# Antibody side chains at a mixed acidic and nonpolar site on a carrier domain

A surface that sets carboxylates beside exposed hydrocarbon poses a double problem: a binder must replace the water around charged groups with polar partners while covering the nonpolar patch next door. The target here, a bacterial carrier domain-containing protein, presents such a site, with an acidic loop adjoining a largely hydrophobic helical face. All complexes described are computer models, and every binding outcome is a prediction drawn from them rather than a measurement.

Target sequence: MTSTEHEKTQRDEQARAAISELLARIAPGNDLDAIPPDADLRTELDLDSMDFLGFVVGLDDKVGVAVPEEDYPKLTTMRGAVEYVASHLPGPR

Starting antibody Fv: VH: QVQLKESGPGLVAPSQSLSITCTVSGFSLTSYVVHWVRQPPGKGLEWLGIIKYRGRTKYDSALMSRLSISKDNSKSQVFLKMNSLQSTDTAMYYCASGDEDLDLVLAYWGQGTLVTVSA VL: DVLMTQTPLSLPVSLGDQASISCRSSQIYDPFGLKTSVEWYLQKPGQSPKLLIYKTSNRFSGVPDRFSGSGSGTDFTLKISGVEAEDLGVYYCFQSNLFTATFGGGTQLEIK

Modelled complex:
């Protein structure tokens, strides 16, 4: 594994952990690992519009990733959310 | 067009359980959320809870130990159950729905059904 | 939980007056610090409530433009310019948060 591949894997893991922690608080009782990566999180987790807003706003609080409203559609799947958060995590070391 | 209609027992004895059915038409329960609201006679509106697209619920915190909301998508029906009724549960009970893009807004209301809790 | 305080409880008016109704959110518990909008509903005697304003300032379909909503933070206002007889009834504000939703206590708009 190259150094760049290790950093990407680590950022993906960090992003996934933050996303999973937030979604577990917003929609408890769900098996997040069972959600297909491209499935719509709002449908899979039964999120209303306030739940989804709490998720995207919560990313700023949790990991410093501020999501502008025009980017909300990019976070409607687990794959999209992980990619978005991982690419916006504060600076490489 | 969107329509909702409540059907309930009318008169119920104290300590018993309440069951009300909201029958909807003009939309699918997989695409719209449904709220329950009550209004005691001469008093204000009280939000009771919501059932969402896949059946996840939220309840008023003071009543959540006594409330259960469920639905049957294929029958276009939403159910409200409330246990341990008291006279203070006497109220007009409404179901209401949002729009597809305005799920937390009560855009469409049923006519309501009166439930009286009395011996 | 959010507590919604409406003032006044009763608002006597003459037809043609301007009316103003206030709604204040307590914002007691919100772990994400979310600022939410309010809705306004009118309930005429013997009728189900009707939506007037959503997301603080947007008139619902069919609502006359004499109704306007405003506010931010915890303070919200519904204004009625030139009150008509069909506007009489009880007005309720409504707010959702992540866990629950709450109506205000209501404001009765009535003839002086």
């Amino acid at each position: 594994m190259t150094s760049t591949e290790h950093e990407k894997t680590q950022r993906d893991e960090q992003a996934r952990a933050a996303i999973s922690e937030l979604l577990a608080r917003i929609a408890p009782g769900n098996d997040l690992d069972a959600i297909p990566p491209d499935a719509d999180l709002r449908t899979e987790l039964d999120l209303d519009s306030m739940d989804f807003l709490g998720f995207v706003v919560g990313l700023d609080d949790k990991v410093g990733v501020a999501v502008p409203e025009e980017d909300y559609p990019k976070l409607t799947t687990m794959r999209g959310a992980v990619e978005y958060v991982a690419s916006h995590l504060p600076g490489p070391r | 067009q969107v329509q909702l209609k409540e059907s309930g027992p009318g008169l119920v004895a104290p300590s018993q359980s309440l069951s009300i059915t909201c029958t909807v038409s003009g939309f699918s329960l997989t695409s719209y959320v449904v709220h329950w609201v009550r209004q005691p006679p001469g008093k204000g509106l009280e939000w009771l809870g919501i059932i969402k697209y896949r059946g996840r619920t939220k309840y008023d915190s003071a009543l959540m130990s006594r409330l259960s909301i469920s639905k049957d998508n294929s029958k276009s029906q939403v159910f409200l159950k409330m246990n341990s009724l008291q006279s203070t549960d006497t109220a007009m009970y409404y179901c209401a729905s949002g729009d597809e893009d305005l799920d937390l807004v009560l855009a469409y209301w049923g006519q309501g059904t009166l439930v009286t809790v009395s011996a | 939980d959010v507590l919604m305080t409406q003032t006044p409880l009763s608002l006597p008016v003459s037809l043609g007056d301007q009316a103003s109704i206030s709604c204040r959110s307590s914002q007691i518990y919100d772990p994400f610090g979310l600022k939410t909008s309010v809705e306004w509903y009118l309930q005429k005697p013997g009728q189900s409530p009707k939506l007037l304003i959503y997301k603080t300032s947007n008139r619902f379909s069919g609502v006359p433009d004499r109704f306007s909503g405003s506010g931010s933070g915890t303070d919200f206002t519904l204004k009625i310019s030139g009150v008509e007889a069909e506007d009489l009834g009880v007005y309720y504000c409504f707010q959702s948060n992540l866990f629950t939703a709450t109506f205000g206590g209501g404001t009765q708009l009535e003839i002086k």

Binder residues carry H: for the heavy chain or L: for the light chain, and target residues have no prefix. Numbering is sequential along each chain and follows no antibody scheme.

In the starting model, CDR-H2 lies along the target loop around D46 and D48, and CDR-H3 meets D48, S49 and M50. The light chain covers helical residues including L22, I26, M50, L53 and V57. Each candidate is built on the current lead, initially the starting antibody, and compared with it.

## CDR-L1 and CDR-H3

Candidate 1 carries L:K35V, replacing a CDR-L1 lysine that has no steady contact with the target. Predicted binding is essentially unchanged, and the edit is not kept. The valine makes no steady contact either. Elsewhere, L:D30 gains a salt bridge to R25 while H:K58 loses its bridges to D48 and D51, changes that may offset each other.

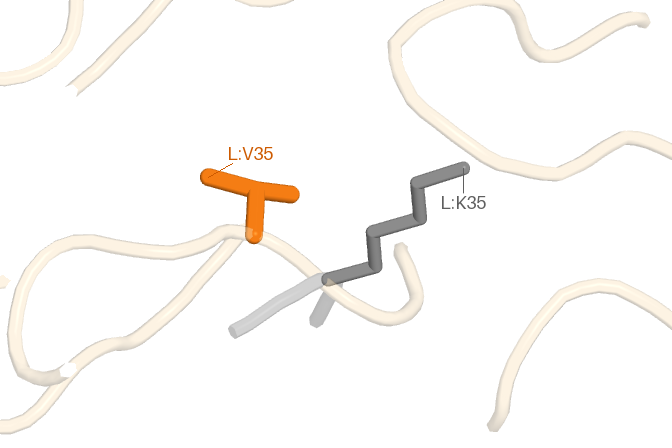
L:K35V, with no target residue near enough to draw; in the close-ups, the old side chain is gray, the new one orange and target residues blue. Each close-up shows one of several predicted models, with close polar atoms joined by dashes; some don't hold up in repeat predictions, and the text doesn't count them.

Candidate 2 introduces H:L104V in CDR-H3, where leucine rests against D48 and M50. Predicted binding is weaker, so the lead stands. The variant cannot be placed reliably on the target, leaving its contacts unknown. Valine is shorter and branches next to the backbone, and it may fit less well against M50.

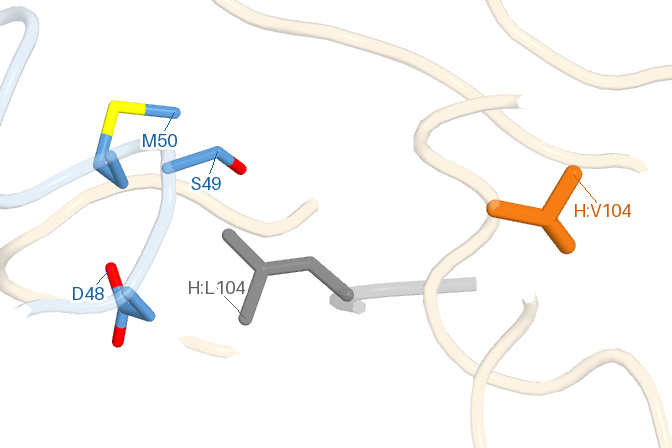
H:L104V laid onto the earlier design's pose, with target D48, S49 and M50.

## CDR-H2 and the acidic loop

Candidate 3 tests H:R54S. This CDR-H2 arginine lies against T43 and D46, hydrogen-bonds to the T43 backbone and forms a salt bridge with E44, while its own backbone bonds to D46. Predicted binding is sharply reduced, and the edit is dropped. No dependable model of the complex emerges, but serine has neither the reach nor the charge to reproduce those side-chain contacts.

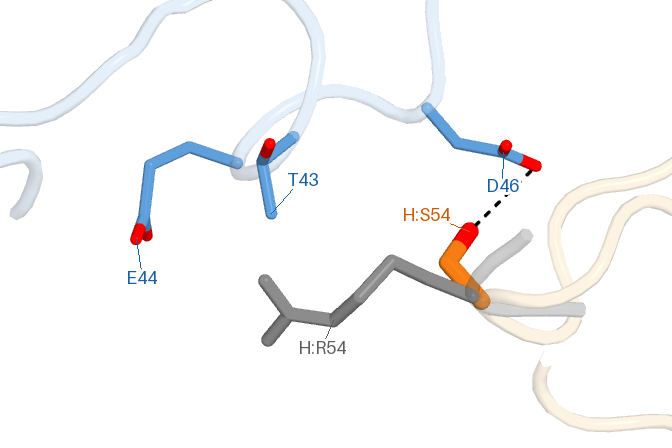
H:R54S beside target T43, E44 and D46.

Candidate 4 replaces the same arginine, the partner of T43, E44 and D46, through H:R54N. It too ranks far lower and is discarded. The binding geometry is again uncertain. Asparagine can donate hydrogen bonds, so the result suggests that polarity is insufficient without length or positive charge.

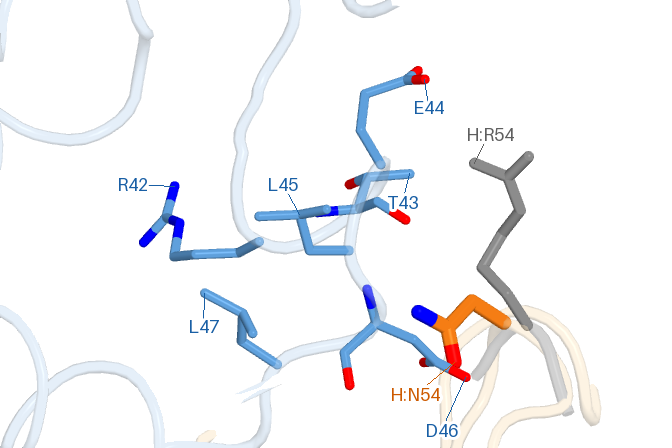
H:R54N laid onto the earlier design's pose, with target residues R42 through L47.

## Around D48, S49 and M50

Candidate 5 combines H:V33L + L:Y29N, in CDR-H1 and CDR-L1. Neither original residue touches the target consistently. The pair is favored by the calculation and becomes the current lead. H:L33 just reaches D48, L:N29 stays out of steady contact, and packing is lost between H:D103 and D48 and between L:F32 and I26. These contacts do not explain the gain, and neither edit can be credited alone.

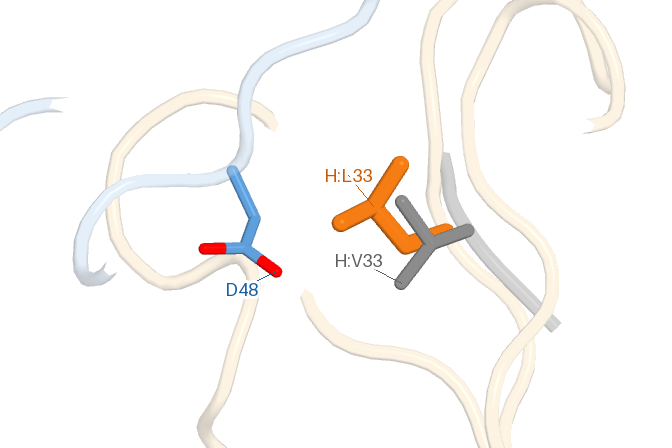
H:V33L next to target D48.

Candidate 6 makes the edit L:N97I at a CDR-L3 asparagine that only grazes M50. Predicted binding is much weaker, and the asparagine stays. Isoleucine does pack against M50, but the distant CDR-H2 contacts also shift, with H:K52 losing its hydrogen bond to the D46 backbone. A larger nonpolar group here may disturb the loop or the seating of the antibody. Added contact is evidently no guarantee of a better prediction.

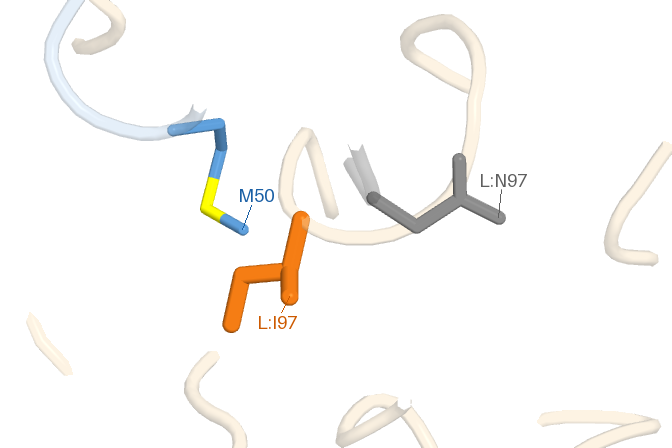
L:N97I next to target M50.

Candidate 7 carries H:D103E. The CDR-H3 aspartate sits against S49 and hydrogen-bonds to both its side chain and its backbone. Predicted binding is improved, making this the current lead. Glutamate preserves those bonds and adds packing on D48. Elsewhere, H:R56 gains a salt bridge to D51 and L:F32 returns to I26, although the H:K52 bond to D46 and the H:K58 bridge to D48 are lost. The extra methylene probably lets the carboxylate hold S49 while the neighboring loops settle more comfortably.

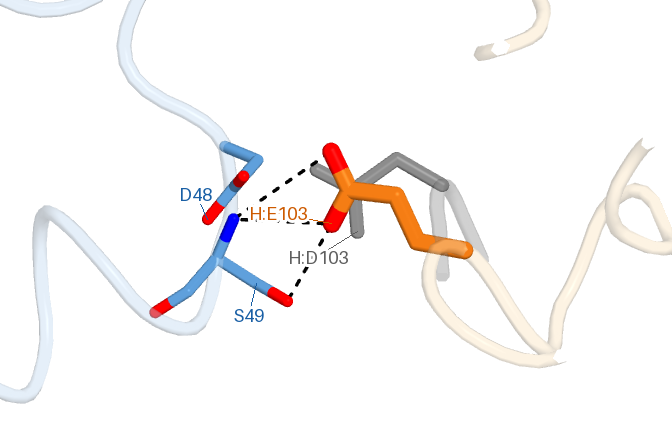
H:D103E with target D48 and S49.

## The loop and the helical face

Candidate 8 introduces H:R54G. In the current lead, the arginine packs along T43 and D46 and bonds to D46 through its own backbone. The variant underperforms in silico and is not retained. Glycine keeps only the backbone bond, and H:E103 lies close to the like-charged D48. As with serine and asparagine, loss of the long side chain is the likely cost. The milder penalty is measured against a different lead, so it does not show that glycine is the better substitute.

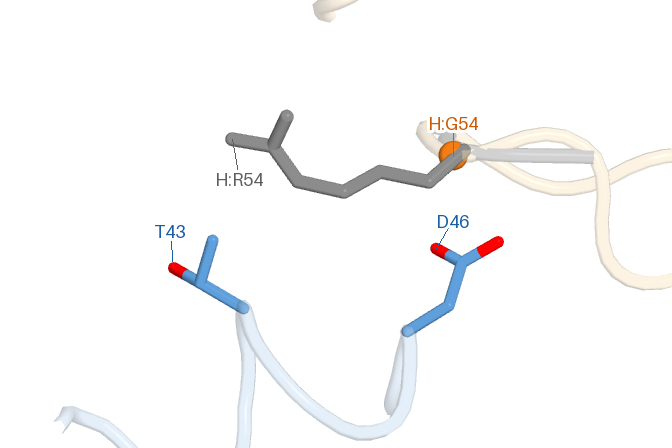
H:R54G with target T43 and D46.

Candidate 9 tests L:N97T, again replacing the asparagine at the edge of M50. It ranks level with the current lead, which is kept. Threonine makes similarly faint contact with M50. Since it branches near the backbone just as isoleucine does, the earlier penalty more likely reflects size or lost polarity than branching.

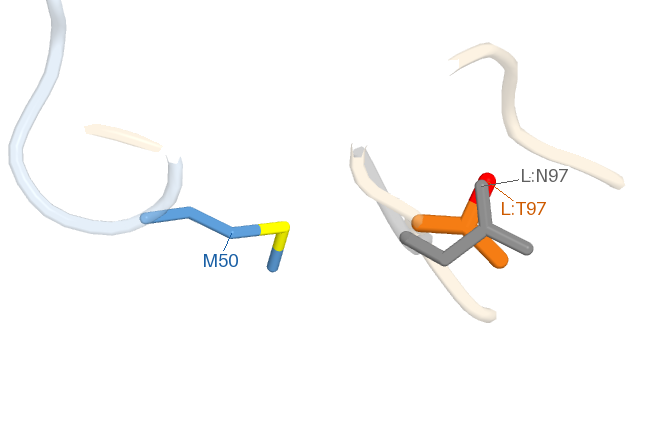
L:N97T next to target M50.

Candidate 10 applies L:K35V to the current lead, where the lysine still lacks a steady target partner. Once again predicted binding hardly moves, and the edit is left out. Valine makes no steady contact, but CDR-L1 appears to shift: L:D30 pairs with R25 and L:P31 meets D61, while L:L34 leaves L53, G54 and V57. The loop seems to trade one set of contacts for another of similar value.

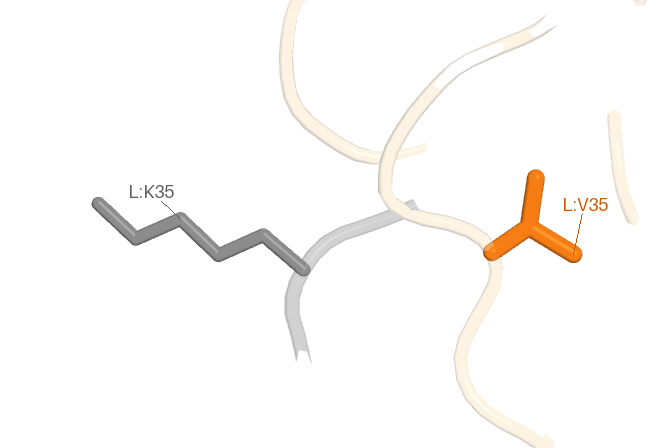
L:K35V with the old binder laid onto the new pose and no target residue near enough to draw.

Candidate 11 pairs H:L104P + L:L98F. The heavy-chain leucine contacts D48 and M50, and the CDR-L3 leucine lies against M50, D51 and G54. The calculation strongly disfavors the pair, and neither edit is adopted. No trustworthy pose is obtained. Proline could constrain CDR-H3 and phenylalanine could crowd the target helix, but this candidate cannot separate the two effects.

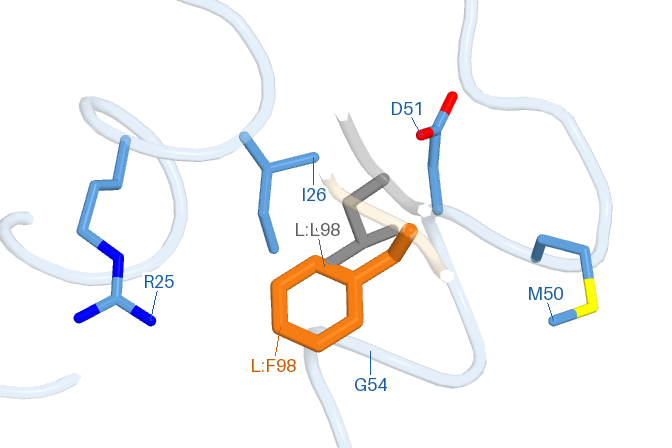
L:L98F among target R25, I26, M50, D51 and G54.

Candidate 12 carries H:Y53R in CDR-H2, where tyrosine leans on D48 and its backbone hydrogen-bonds to D46. Predicted binding is about the same, leaving the lead in place. Arginine retains the backbone bond but gives up the D48 packing and forms no salt bridge. The main chain appears to do the work here, and a positive charge that finds no partner seems to add little.

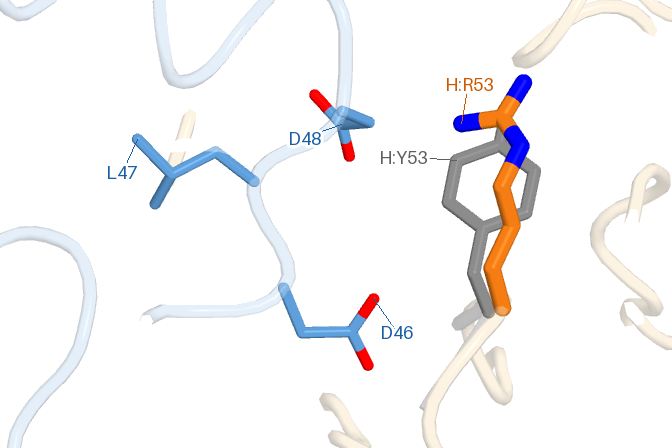
H:Y53R with target D46, L47 and D48.

## The light chain over M50 and G54

Candidate 13 makes the edit L:S96M in CDR-L3, at a serine in marginal contact with M50. It outperforms the current lead in silico and replaces it. The methionine is also only in marginal contact with M50, so the target contacts offer no explanation. Better packing within the antibody is possible but not demonstrated.

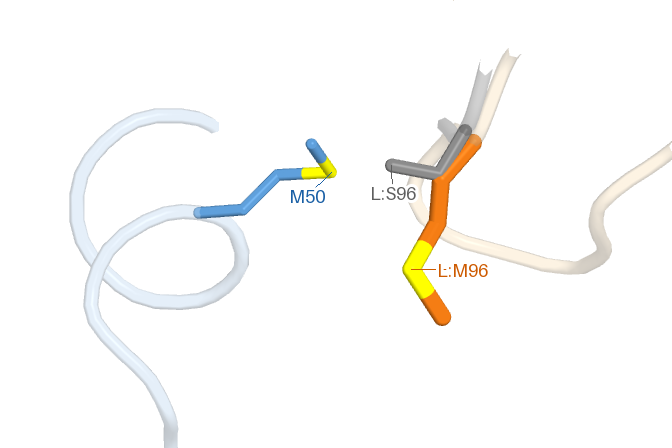
L:S96M near target M50.

Candidate 14 introduces L:L98R at the leucine that covers M50 and G54. Predicted binding falls steeply, and leucine is retained. Arginine still touches M50 but no longer G54, and L:F32 loses its packing on L22, R25 and I26. A long, charged side chain probably fits poorly on this nonpolar patch and displaces the neighboring CDR-L1.

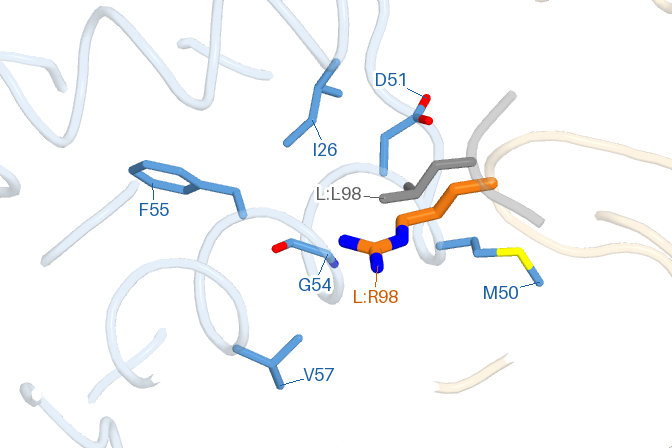
L:L98R among target I26, M50, D51, G54, F55 and V57.

Candidate 15 combines L:L34Q + L:N97D. The CDR-L1 leucine rests on L53, G54 and V57, while the asparagine skims M50. The calculation shows no clear preference, so the lead is unchanged. Glutamine keeps G54 and V57 but loses L53, aspartate stays at the fringe of M50, and H:K58 loses its bridge to D51. Both edited positions appear to accept polar residues, although opposing effects cannot be excluded.

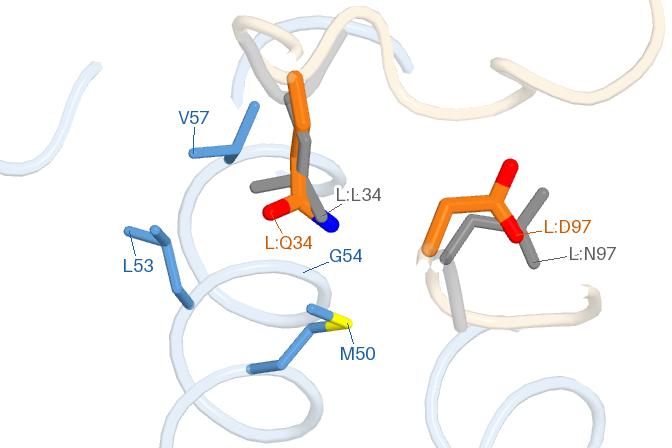
L:L34Q + L:N97D with target M50, L53, G54 and V57.

## The heavy chain from T43 to D51

Candidate 16 tests H:L33Y + H:R54K. The leucine lightly touches D48, and the arginine packs on T43 and D46, with hydrogen bonds to both. The pair ranks lower and is set aside. Lysine reproduces the arginine's contacts and tyrosine packs on D48, but H:L104 and L:L98 both lose M50, and L:F32 loses I26. The larger ring may lever the antibody off the nonpolar face, though a cost from lysine cannot be ruled out.

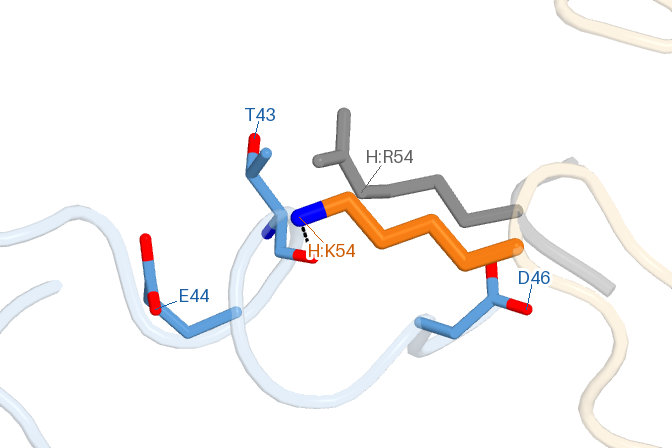
H:R54K with target T43, E44 and D46.

Candidate 17 carries H:R56Y. This CDR-H2 arginine hydrogen-bonds to the backbones of I26, L45 and D46, packs on A27 and D46, and forms a salt bridge with D51. Predicted binding is reduced, so arginine remains. Tyrosine lies against P28 and D46 and keeps the bond from its own backbone to D46, but the other polar contacts disappear. An aromatic ring apparently cannot replace a charged group that donates hydrogen bonds in several directions.

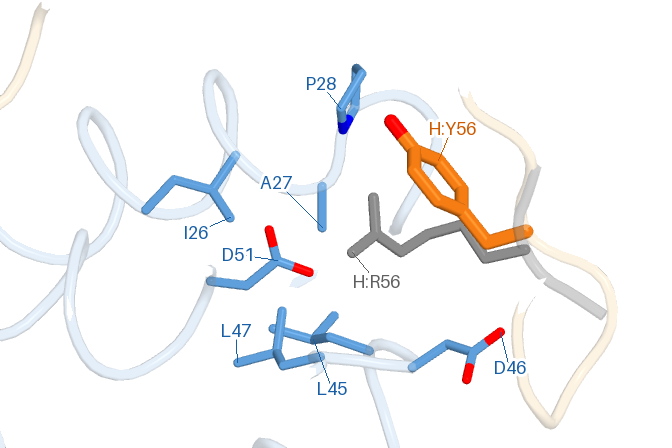
H:R56Y with target I26, A27, P28, L45, D46, L47 and D51.

Candidate 18 joins H:K58T + H:L104P. The CDR-H2 lysine forms a salt bridge with D51, and the leucine contacts D48 and M50. Predicted binding is comparable to that of the current lead, and the edits are not carried forward. Threonine has no steady partner, while proline keeps M50 and loses D48. The H:K58 bridge thus looks dispensable. Tolerance of proline also points toward L:L98F as the difficulty in candidate 11, although the backgrounds differ and neither edit is tested alone.

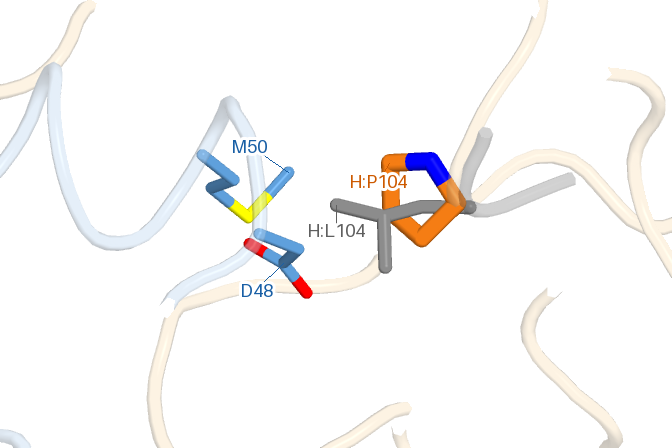
H:L104P with target D48 and M50.

## The resulting design

The best design overall is candidate 13, which carries H:V33L + H:D103E + L:Y29N + L:S96M. Its predicted binding is much stronger than that of the starting antibody, and its interface is modeled with confidence.

Final antibody Fv: VH: QVQLKESGPGLVAPSQSLSITCTVSGFSLTSYLVHWVRQPPGKGLEWLGIIKYRGRTKYDSALMSRLSISKDNSKSQVFLKMNSLQSTDTAMYYCASGDEDLELVLAYWGQGTLVTVSA VL: DVLMTQTPLSLPVSLGDQASISCRSSQINDPFGLKTSVEWYLQKPGQSPKLLIYKTSNRFSGVPDRFSGSGSGTDFTLKISGVEAEDLGVYYCFQMNLFTATFGGGTQLEIK

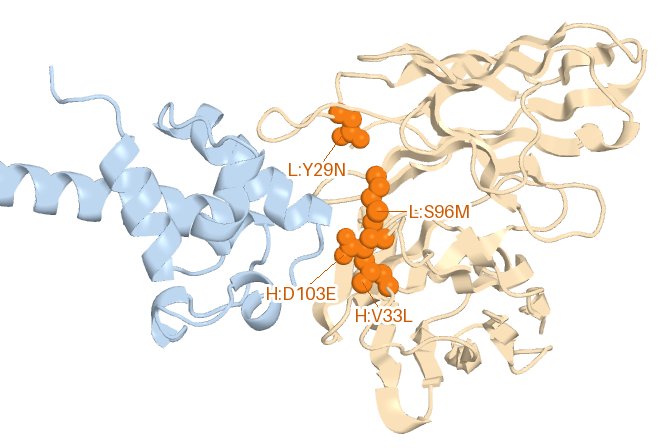
The whole final complex, with the target pale blue, the binder pale orange and side chains that differ from the start as orange spheres.

## What the target asks of a binder

At the acidic loop, the predictions favor long, positively charged hydrogen-bond donors: H:R54 along T43 and D46, and H:R56 reaching the target backbone and D51. H:K52 pairs with D48 and D51, though it is never varied, and the backbone from H:Y53 to H:R56 holds D46. At S49, glutamate at H:103 is preferred to aspartate despite the nearby charge of D48.

On the helical face, the favored arrangement is nonpolar cover of moderate size, with H:L104 and L:L98 on M50 and the unvaried L:F32 over L22, R25 and I26. L:97 does best with a small polar residue. L:M96 and the pair H:L33 and L:N29 are favored for reasons the contacts leave open, while L:34, L:35, H:53 and H:58 appear more permissive.

The predictions argue against short side chains at H:54, tyrosine at H:56, valine at H:104, isoleucine at L:97 and arginine at L:98. Aromatic rings at H:33 and L:98 are also suspect, though seen only in paired edits. Above all, the models favor keeping the acidic loop and the nonpolar face engaged together.